Client: The target is Profilin-5, with this sequence: MSWQAYVDEHLMCDVGDGQGHHLTAAAIIGHDGSVWAQSANFPQFKPQEITDIMKDFDEPGHLAPTGMFLAGLKYMVIQGEPNAVIRGKKGAGGITIKKTGQSMVFGLYEEPVTPGQCNMVVERLGDYLIEQGL

The starting minibinder is: GYEEVRRNSGELIIKMFVDFVSSPDDDEYLDLSDEELEKEVRLLVDFIVEMLGVLDEYNEEEREEKKDKLFDYVWPRVLKAVREKRRERAAQ

Folding the sequences together gives this model.
Amino acid sequence: MSWQAYVDEHLMCDVGDGQGHHLTAAAIIGHDGSVWAQSANFPQFKPQEITDIMKDFDEPGHLAPTGMFLAGLKYMVIQGEPNAVIRGKKGAGGITIKKTGQSMVFGLYEEPVTPGQCNMVVERLGDYLIEQGL
Amino acid sequence: GYEEVRRNSGELIIKMFVDFVSSPDDDEYLDLSDEELEKEVRLLVDFIVEMLGVLDEYNEEEREEKKDKLFDYVWPRVLKAVREKRRERAAQ
Repeated sequence: MSWQAYVDEHLMCDVGDGQGHHLTAAAIIGHDGSVWAQSANFPQFKPQEITDIMKDFDEPGHLAPTGMFLAGLKYMVIQGEPNAVIRGKKGAGGITIKKTGQSMVFGLYEEPVTPGQCNMVVERLGDYLIEQGL
Repeated sequence: GYEEVRRNSGELIIKMFVDFVSSPDDDEYLDLSDEELEKEVRLLVDFIVEMLGVLDEYNEEEREEKKDKLFDYVWPRVLKAVREKRRERAAQ
């Protein structure tokens, strides 16, 4: 399965509610910021934003006081899992980032998609990639 | 139980929101109307309950009632803290 197929079929899928709701945007990005695949509407992020996100995985809590930025948008960092998951909130939407051995899986959502649905979709793929040594 | 959730999660929400408002570029939230701020706090409470599953032991009706109680605990405390930050900004 291609990296683009993971994004298109496993991230931009129905979130499991049977109503055709899906993430707003999704991507698989290497630890160095290289884009392995992304949905067509994934925001144009800055390299420094990826560096800061990777630093927060290494030093949990680093971003909480100042916020996490993606494409210049500021997310409130909500309790994550050290070196595994970062979660952010912005208005009625948010972001889940799951770190794997070689990549990060990004999922952005807005209402009617819930934070729990986003977590499930993103972390399910991330866990699968970890099992594959990726 | 609920009293432990209220204290632990409620204090977490207050701290997170107040810290976030105090960060660089925080004028955005300090400049919100009280109505707009209340909406943001309600969204944050909903988010925390769902994300952390802190009320998952309750059925749907009980969970909504307890979520409202959690908001009622958090909101006045956030509003007080935000008003204090507004006064500190005005005194600079």

Consultant: Every structure and binding effect here is a computed estimate that only experiments could confirm.

Client: Suppose the binder's Phe20 were changed to Lys. What would happen to its binding?

Consultant: It would probably weaken. Phe20, in the first helix, rests against the target's Lys74, Tyr75 and Met76. With Lys there, the binder has no reliable predicted placement, so I can't describe new contacts. A positive charge beside the target's Lys74 may be unwelcome. The starting design remains the incumbent.

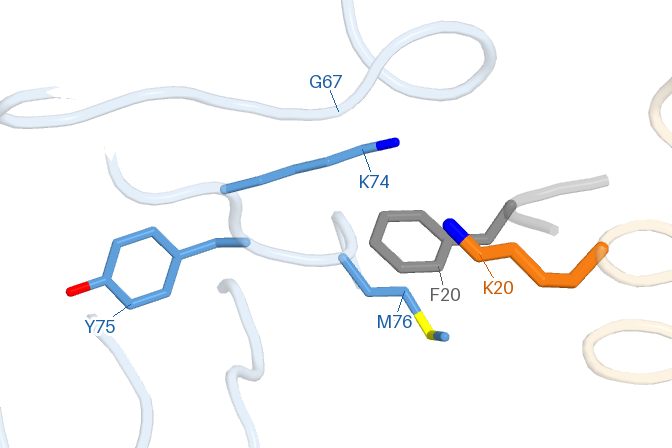
Binder Phe20 to Lys near target Gly67, Lys74, Tyr75 and Met76, with the old side chain gray, the new one orange and the target's residues blue. Dashes in these pictures mark polar contacts in a single prediction; the text follows the consensus of the predictions, so the two can differ.

Client: True or false: Phe20 to Ala together with Glu50 to Asp strengthens binding to the target.

Consultant: False; predicted binding is essentially unchanged. Ala20 only grazes the target's Lys74 and Met76, and Asp50, in the second helix, gives up the contact Glu50 has with target Pro115. Elsewhere, binder Asp19 meets target Pro65, binder Tyr29 meets target Met76, and binder Met51 meets target Ile78. Those gains may offset the losses. Neither edit is kept.

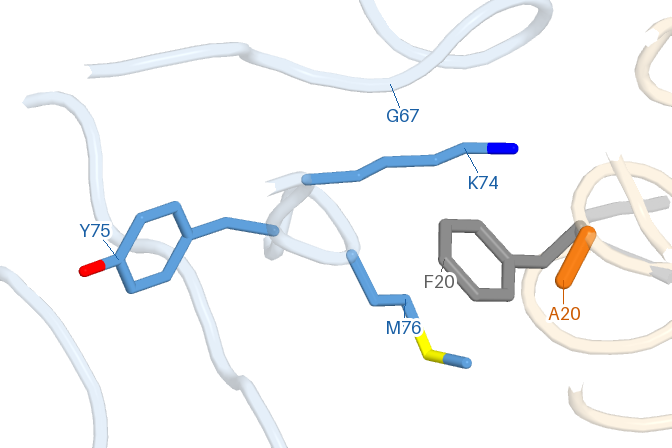
Binder Phe20 to Ala near target Gly67, Lys74, Tyr75 and Met76.

Client: Might the mutant with Phe20 to Leu and Glu50 to Tyr be expected to bind the target more poorly?

Consultant: Yes, poorer binding is expected. The old contacts, Phe20 with the target's Lys74 to Met76 stretch and Glu50 with its Pro115, give way to a pose too uncertain to read. Leu is hydrophobic but shaped differently from a flat ring, and Tyr is bulkier than Glu. Either could be responsible, and both are dropped.

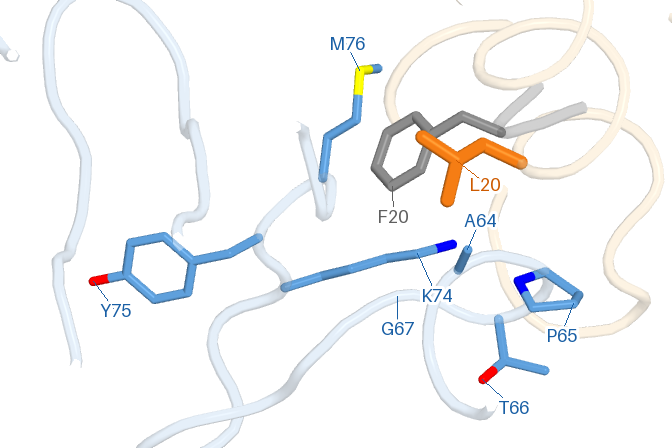
Binder Phe20 to Leu near target Pro65, Lys74, Tyr75 and Met76.

Client: Suppose the edit Pro24 to His were introduced into the binder. What would happen?

Consultant: Probably little change in binding at all. Pro24 sits in the loop after the first helix, with no lasting hold on the target. His24 reaches the target's Lys74, and the binder's Ser23 gains a hydrogen bond to the backbone of target Pro65. These additions at the rim seem to count for little, and the incumbent stays.

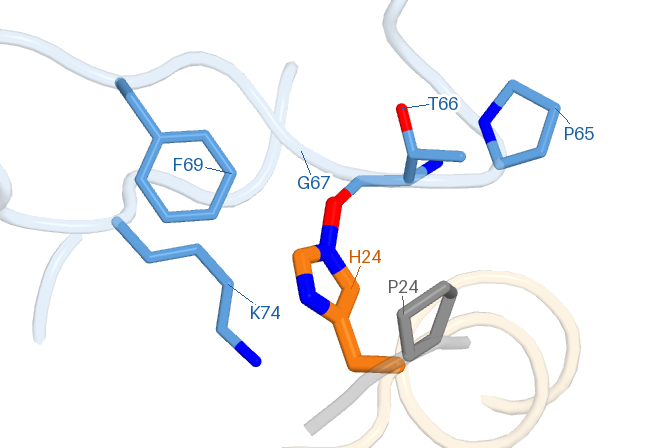
Binder Pro24 to His near target Pro65, Thr66, Phe69 and Lys74.

Client: True or false: changing the binder's Phe47 to Trp strengthens binding.

Consultant: True, predicted binding improves greatly. Phe47, in the second helix, lies against the target's Ile78, Lys89 and Pro115. Trp keeps those partners and extends to Arg87 and Gly88. The binder's Leu43 also gains contact with target Gly91, and its Met51 with target Ile78. Glycine has no side chain, so it plausibly leaves room for the broad indole ring to lie along the strand, between the long hydrocarbon stems of Arg87 and Lys89. This mutant becomes the incumbent.

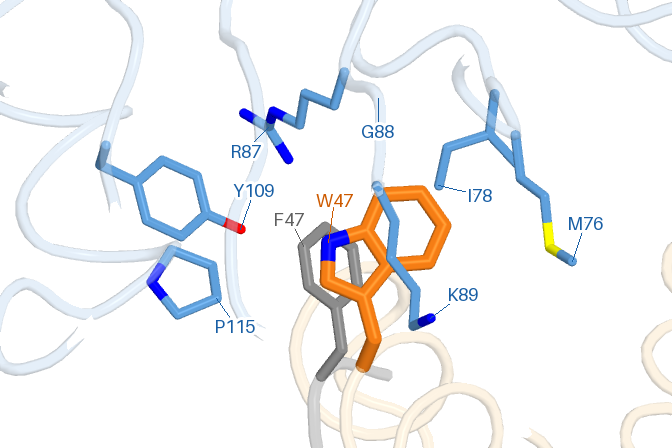
Binder Phe47 to Trp near target Ile78, Arg87, Gly88, Lys89 and Pro115.

Client: With Trp47 in place, might Phe20 to Tyr be expected to make the binder bind more poorly?

Consultant: Yes, it is predicted to bind less well. In the incumbent, Phe20 contacts the target's Gly67, Lys74, Tyr75 and Met76, and its backbone hydrogen-bonds to Lys74. Tyr keeps most of this and adds a hydrogen bond to that lysine's backbone, while binder Met16 meets target Met76. The contact with Gly67 disappears, however. Perhaps accommodating the hydroxyl shifts the ring, at a cost the new bond doesn't repay. Phe20 stays.

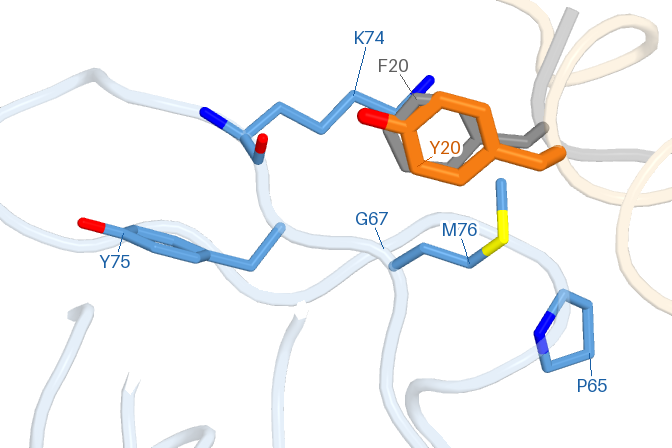
Binder Phe20 to Tyr near target Gly67, Lys74, Tyr75 and Met76.

Client: Suppose the binder's Phe17 became Tyr. What would happen to its binding?

Consultant: It would likely stay about the same. Either ring at this first-helix position leans on the target's Met76, so there appears to be room for a hydroxyl. Binder Met16 also reaches Met76, and binder Glu28 forms a salt bridge with target Lys90, without any clear benefit. The edit is not carried forward.

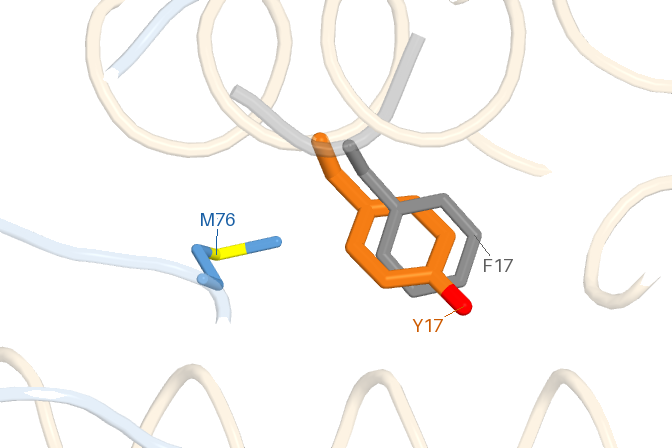
Binder Phe17 to Tyr near target Met76.

Client: True or false: Leu52 to Gly in the binder strengthens binding.

Consultant: False; binding is predicted to get weaker. Leu52, in the second helix, only brushes the target's Ile78, and Gly loses even that. So light a contact may not be the whole explanation. Glycine also tends to destabilize helices, and this helix carries Trp47. The incumbent keeps Leu52.

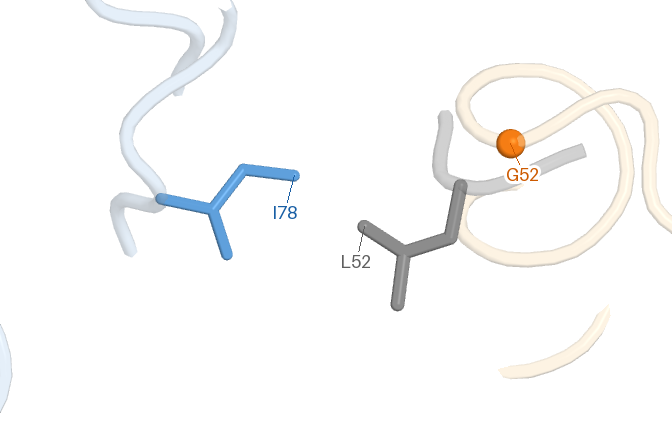
Binder Leu52 to Gly near target Ile78.

Client: Might a binder with Tyr29 to Lys and Leu44 to Ser be expected to bind more poorly?

Consultant: Yes, much poorer binding is expected. Leu44, in the second helix, sits against the target's Met76 and Lys89, which the small, polar Ser hardly reaches. In the loop, Lys29 loses the faint contact of Tyr29 with Met76. The salt bridge from binder Glu40 to target Lys89 goes too, as does the contact of binder Leu43 with target Gly91. Stripping hydrophobic cover from Met76 is a plausible cause, though I can't divide the blame between the edits. Both are discarded.

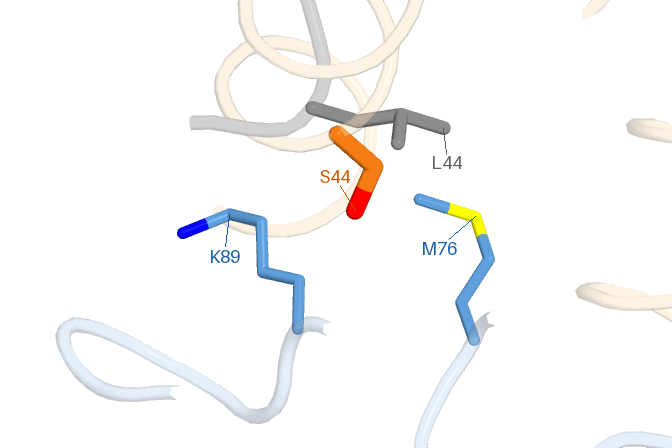
Binder Leu44 to Ser near target Met76 and Lys89.

Client: Suppose Met51 to Glu were introduced into the binder. How would binding respond?

Consultant: It would likely improve. Met51, in the second helix, contacts the target's Ile78, Arg87 and Pro115. Glu still touches Ile78, but now forms a salt bridge with Arg87 and a hydrogen bond to Asn119, so a carboxylate seems better matched to this polar edge. Binder Trp47 also gains target Met76 and Val77, and binder Glu28 pairs with target Lys90.

Some contacts lapse: binder Met16 with target Ile78, binder Glu40 with target Lys89, and binder Glu50 with target Pro115. Even so, this mutant is the new incumbent, carrying Trp47 and Glu51.

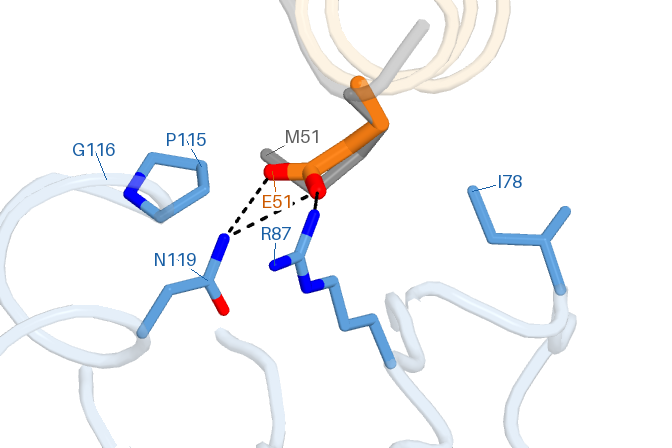
Binder Met51 to Glu near target Ile78, Arg87, Pro115 and Asn119.

Client: True or false: changing the binder's Asp27 to Ser strengthens binding.

Consultant: False; the prediction is weaker binding. Neither residue at this loop position holds on to the target, and the only gain is binder Met16 touching target Met76, so the contacts don't explain the drop. Asp might help shape the loop, or its charge might suit the lysines on this face of the target. Asp27 is retained.

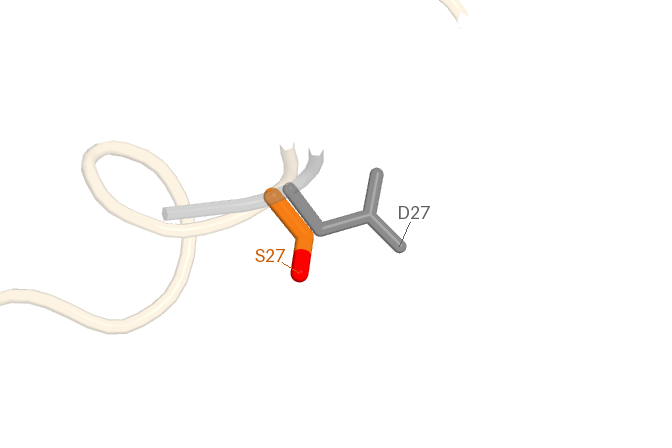
Binder Asp27 to Ser, with no target residue close enough to be drawn.

Client: Might the mutant with Pro24 to Asp and Val45 to Phe be expected to bind more poorly?

Consultant: No; it should bind better. Yet neither the loop position 24 nor the second-helix position 45 makes a lasting target contact, before or after. The one addition is the binder's Ile48 settling against the target's Met76. The effect may be indirect, through the loop's shape or the binder's internal packing, and neither edit can be credited alone. Both join Trp47 and Glu51 in the incumbent.

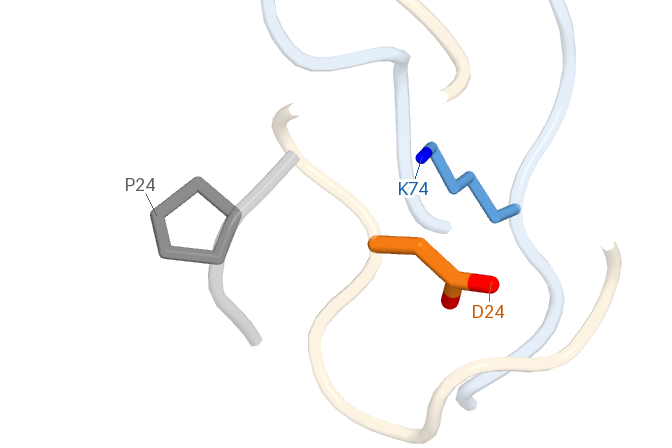
Binder Pro24 to Asp near target Lys74, with the old binder laid onto the new pose.

Client: Suppose the binder's Leu44 were replaced by Arg. What would happen to binding?

Consultant: It would probably weaken. Arg reaches the same target residues as Leu, Met76 and Lys89, but brings a positive charge close to that lysine, and binder Ile48 loses its contact with Met76. Together with the earlier mutant containing Ser44, this suggests the site prefers a hydrophobic side chain. Leu44 stays.

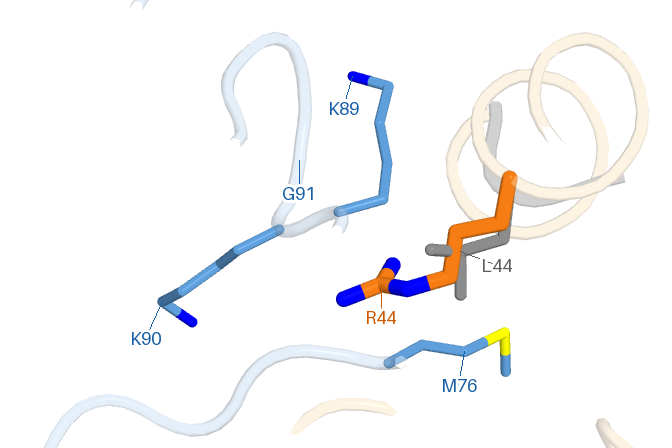
Binder Leu44 to Arg near target Met76, Lys89, Lys90 and Gly91.

Client: True or false: Leu52 to Arg plus Lys66 to Tyr strengthens the binder's hold on the target.

Consultant: False; modelled binding is about the same. In the present incumbent Leu52 rests on the target's Ile78, and Arg does likewise, presumably through its hydrocarbon stem. Position 66, in the third helix, stays out of contact with either residue. Since Gly52 fared worse, position 52 may need a substantial, helix-friendly side chain more than Leu in particular. Neither edit is adopted.

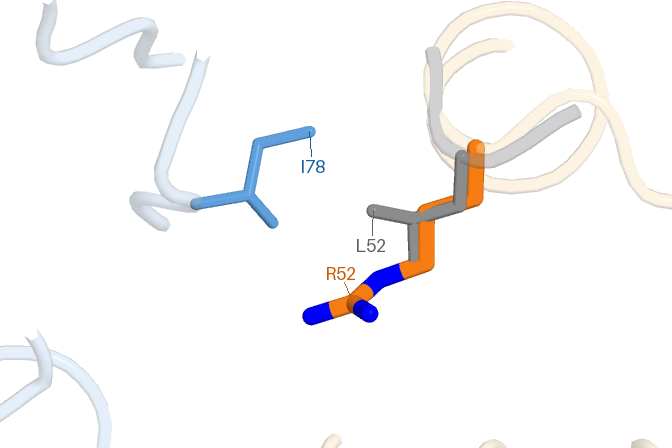
Binder Leu52 to Arg near target Ile78.

Client: Might Glu38 to Lys with Pro76 to Glu be expected to make the binder bind more poorly?

Consultant: No; binding should be similar. The binder's position 38 is in its second helix and position 76 in its third, and neither engages the target before or after, which may be why such different chemistry is tolerated. Binder Ser23 loses contact with target Thr66 at no evident cost. The incumbent is unchanged.

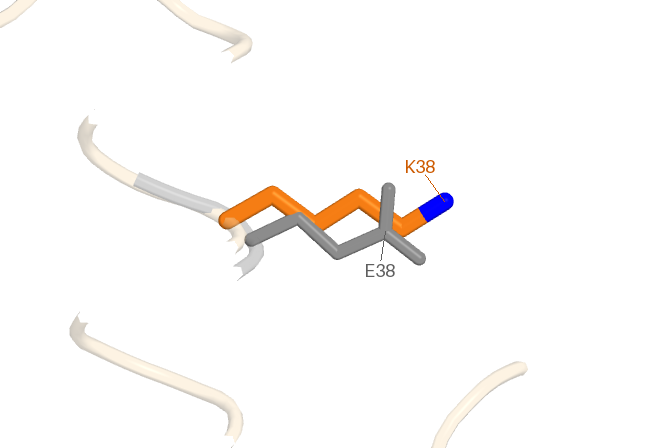
Binder Glu38 to Lys, with no target residue near enough to appear.

Client: Suppose Phe20 to Trp were introduced into the binder. What would happen to its binding?

Consultant: It would likely be weaker. Trp covers the same target residues as Phe, namely Gly67, Lys74, Tyr75 and Met76, but the binder's backbone hydrogen bond to Lys74 is lost. The larger ring may push the backbone out of position. As with Tyr, enlarging Phe20 doesn't pay, and the edit is dropped.

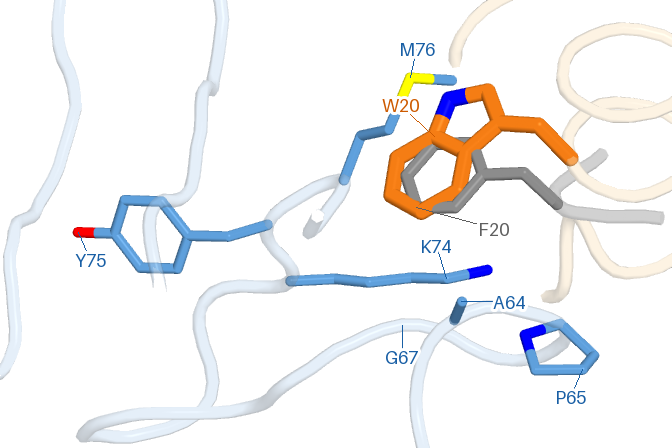
Binder Phe20 to Trp near target Gly67, Lys74, Tyr75 and Met76.

Client: True or false: Glu38 to Lys with Lys67 to Arg in the binder strengthens binding.

Consultant: False; essentially no change is predicted. Position 38 again has no steady partner on the target, nor does position 67 in the third helix, where Arg simply preserves the positive charge. Neither edit is kept.

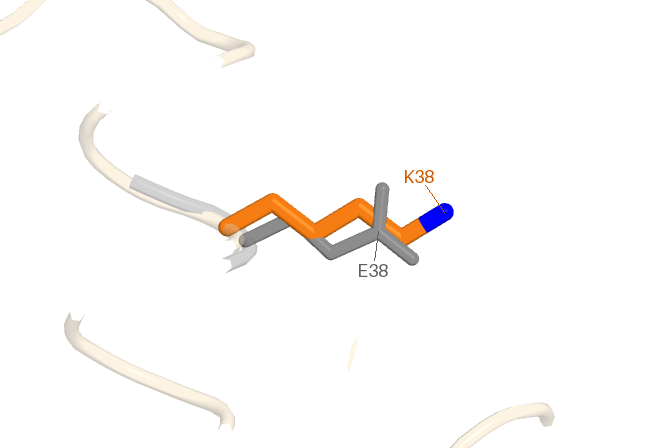
Binder Glu38 to Lys, with no target residue within drawing range.

Client: Which design comes out best overall?

Consultant: The incumbent with Pro24 to Asp, Val45 to Phe, Phe47 to Trp and Met51 to Glu. It is predicted to bind far better than the starting design, with a confidently modelled interface. Its sequence is: GYEEVRRNSGELIIKMFVDFVSSDDDDEYLDLSDEELEKEVRLLFDWIVEELGVLDEYNEEEREEKKDKLFDYVWPRVLKAVREKRRERAAQ

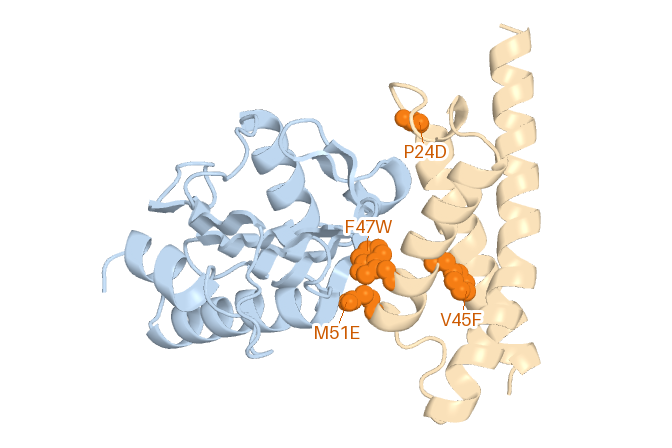
The whole final complex, with the target pale blue, the binder pale orange and the side chains that differ from the start shown as orange spheres.

Client: What does this target want from a binder?

Consultant: The predictions favor hydrophobic cover over the target's Met76 and Ile78, with matching charges at the edges. The largest gain comes from Trp at binder position 47, spanning the target's Met76 to Ile78, Arg87 to Lys89, and Pro115. Beside it, they favor Glu at binder position 51, which meets target Arg87 and Asn119.

The binder's Phe17, Leu44 and Ile48 surround target Met76, and its Leu52 rests on target Ile78. Phe is the preferred ring at binder position 20, against target Lys74 to Met76, although a mutant containing Ala there holds level. At the rim, binder Ser23 hydrogen-bonds to target Lys74, and binder Glu28 pairs with target Lys90. Away from direct contact, the predictions favor keeping the binder's Asp27 and taking Asp24 and Phe45 together, for reasons that remain unclear.

They argue against Lys, Tyr or Trp at binder position 20, Gly at 52, and Arg at 44, and most strongly against Ser44 combined with Lys29. On this lysine-rich face, a positive side chain is a poor predicted substitute for the hydrophobic residues at binder positions 20 and 44.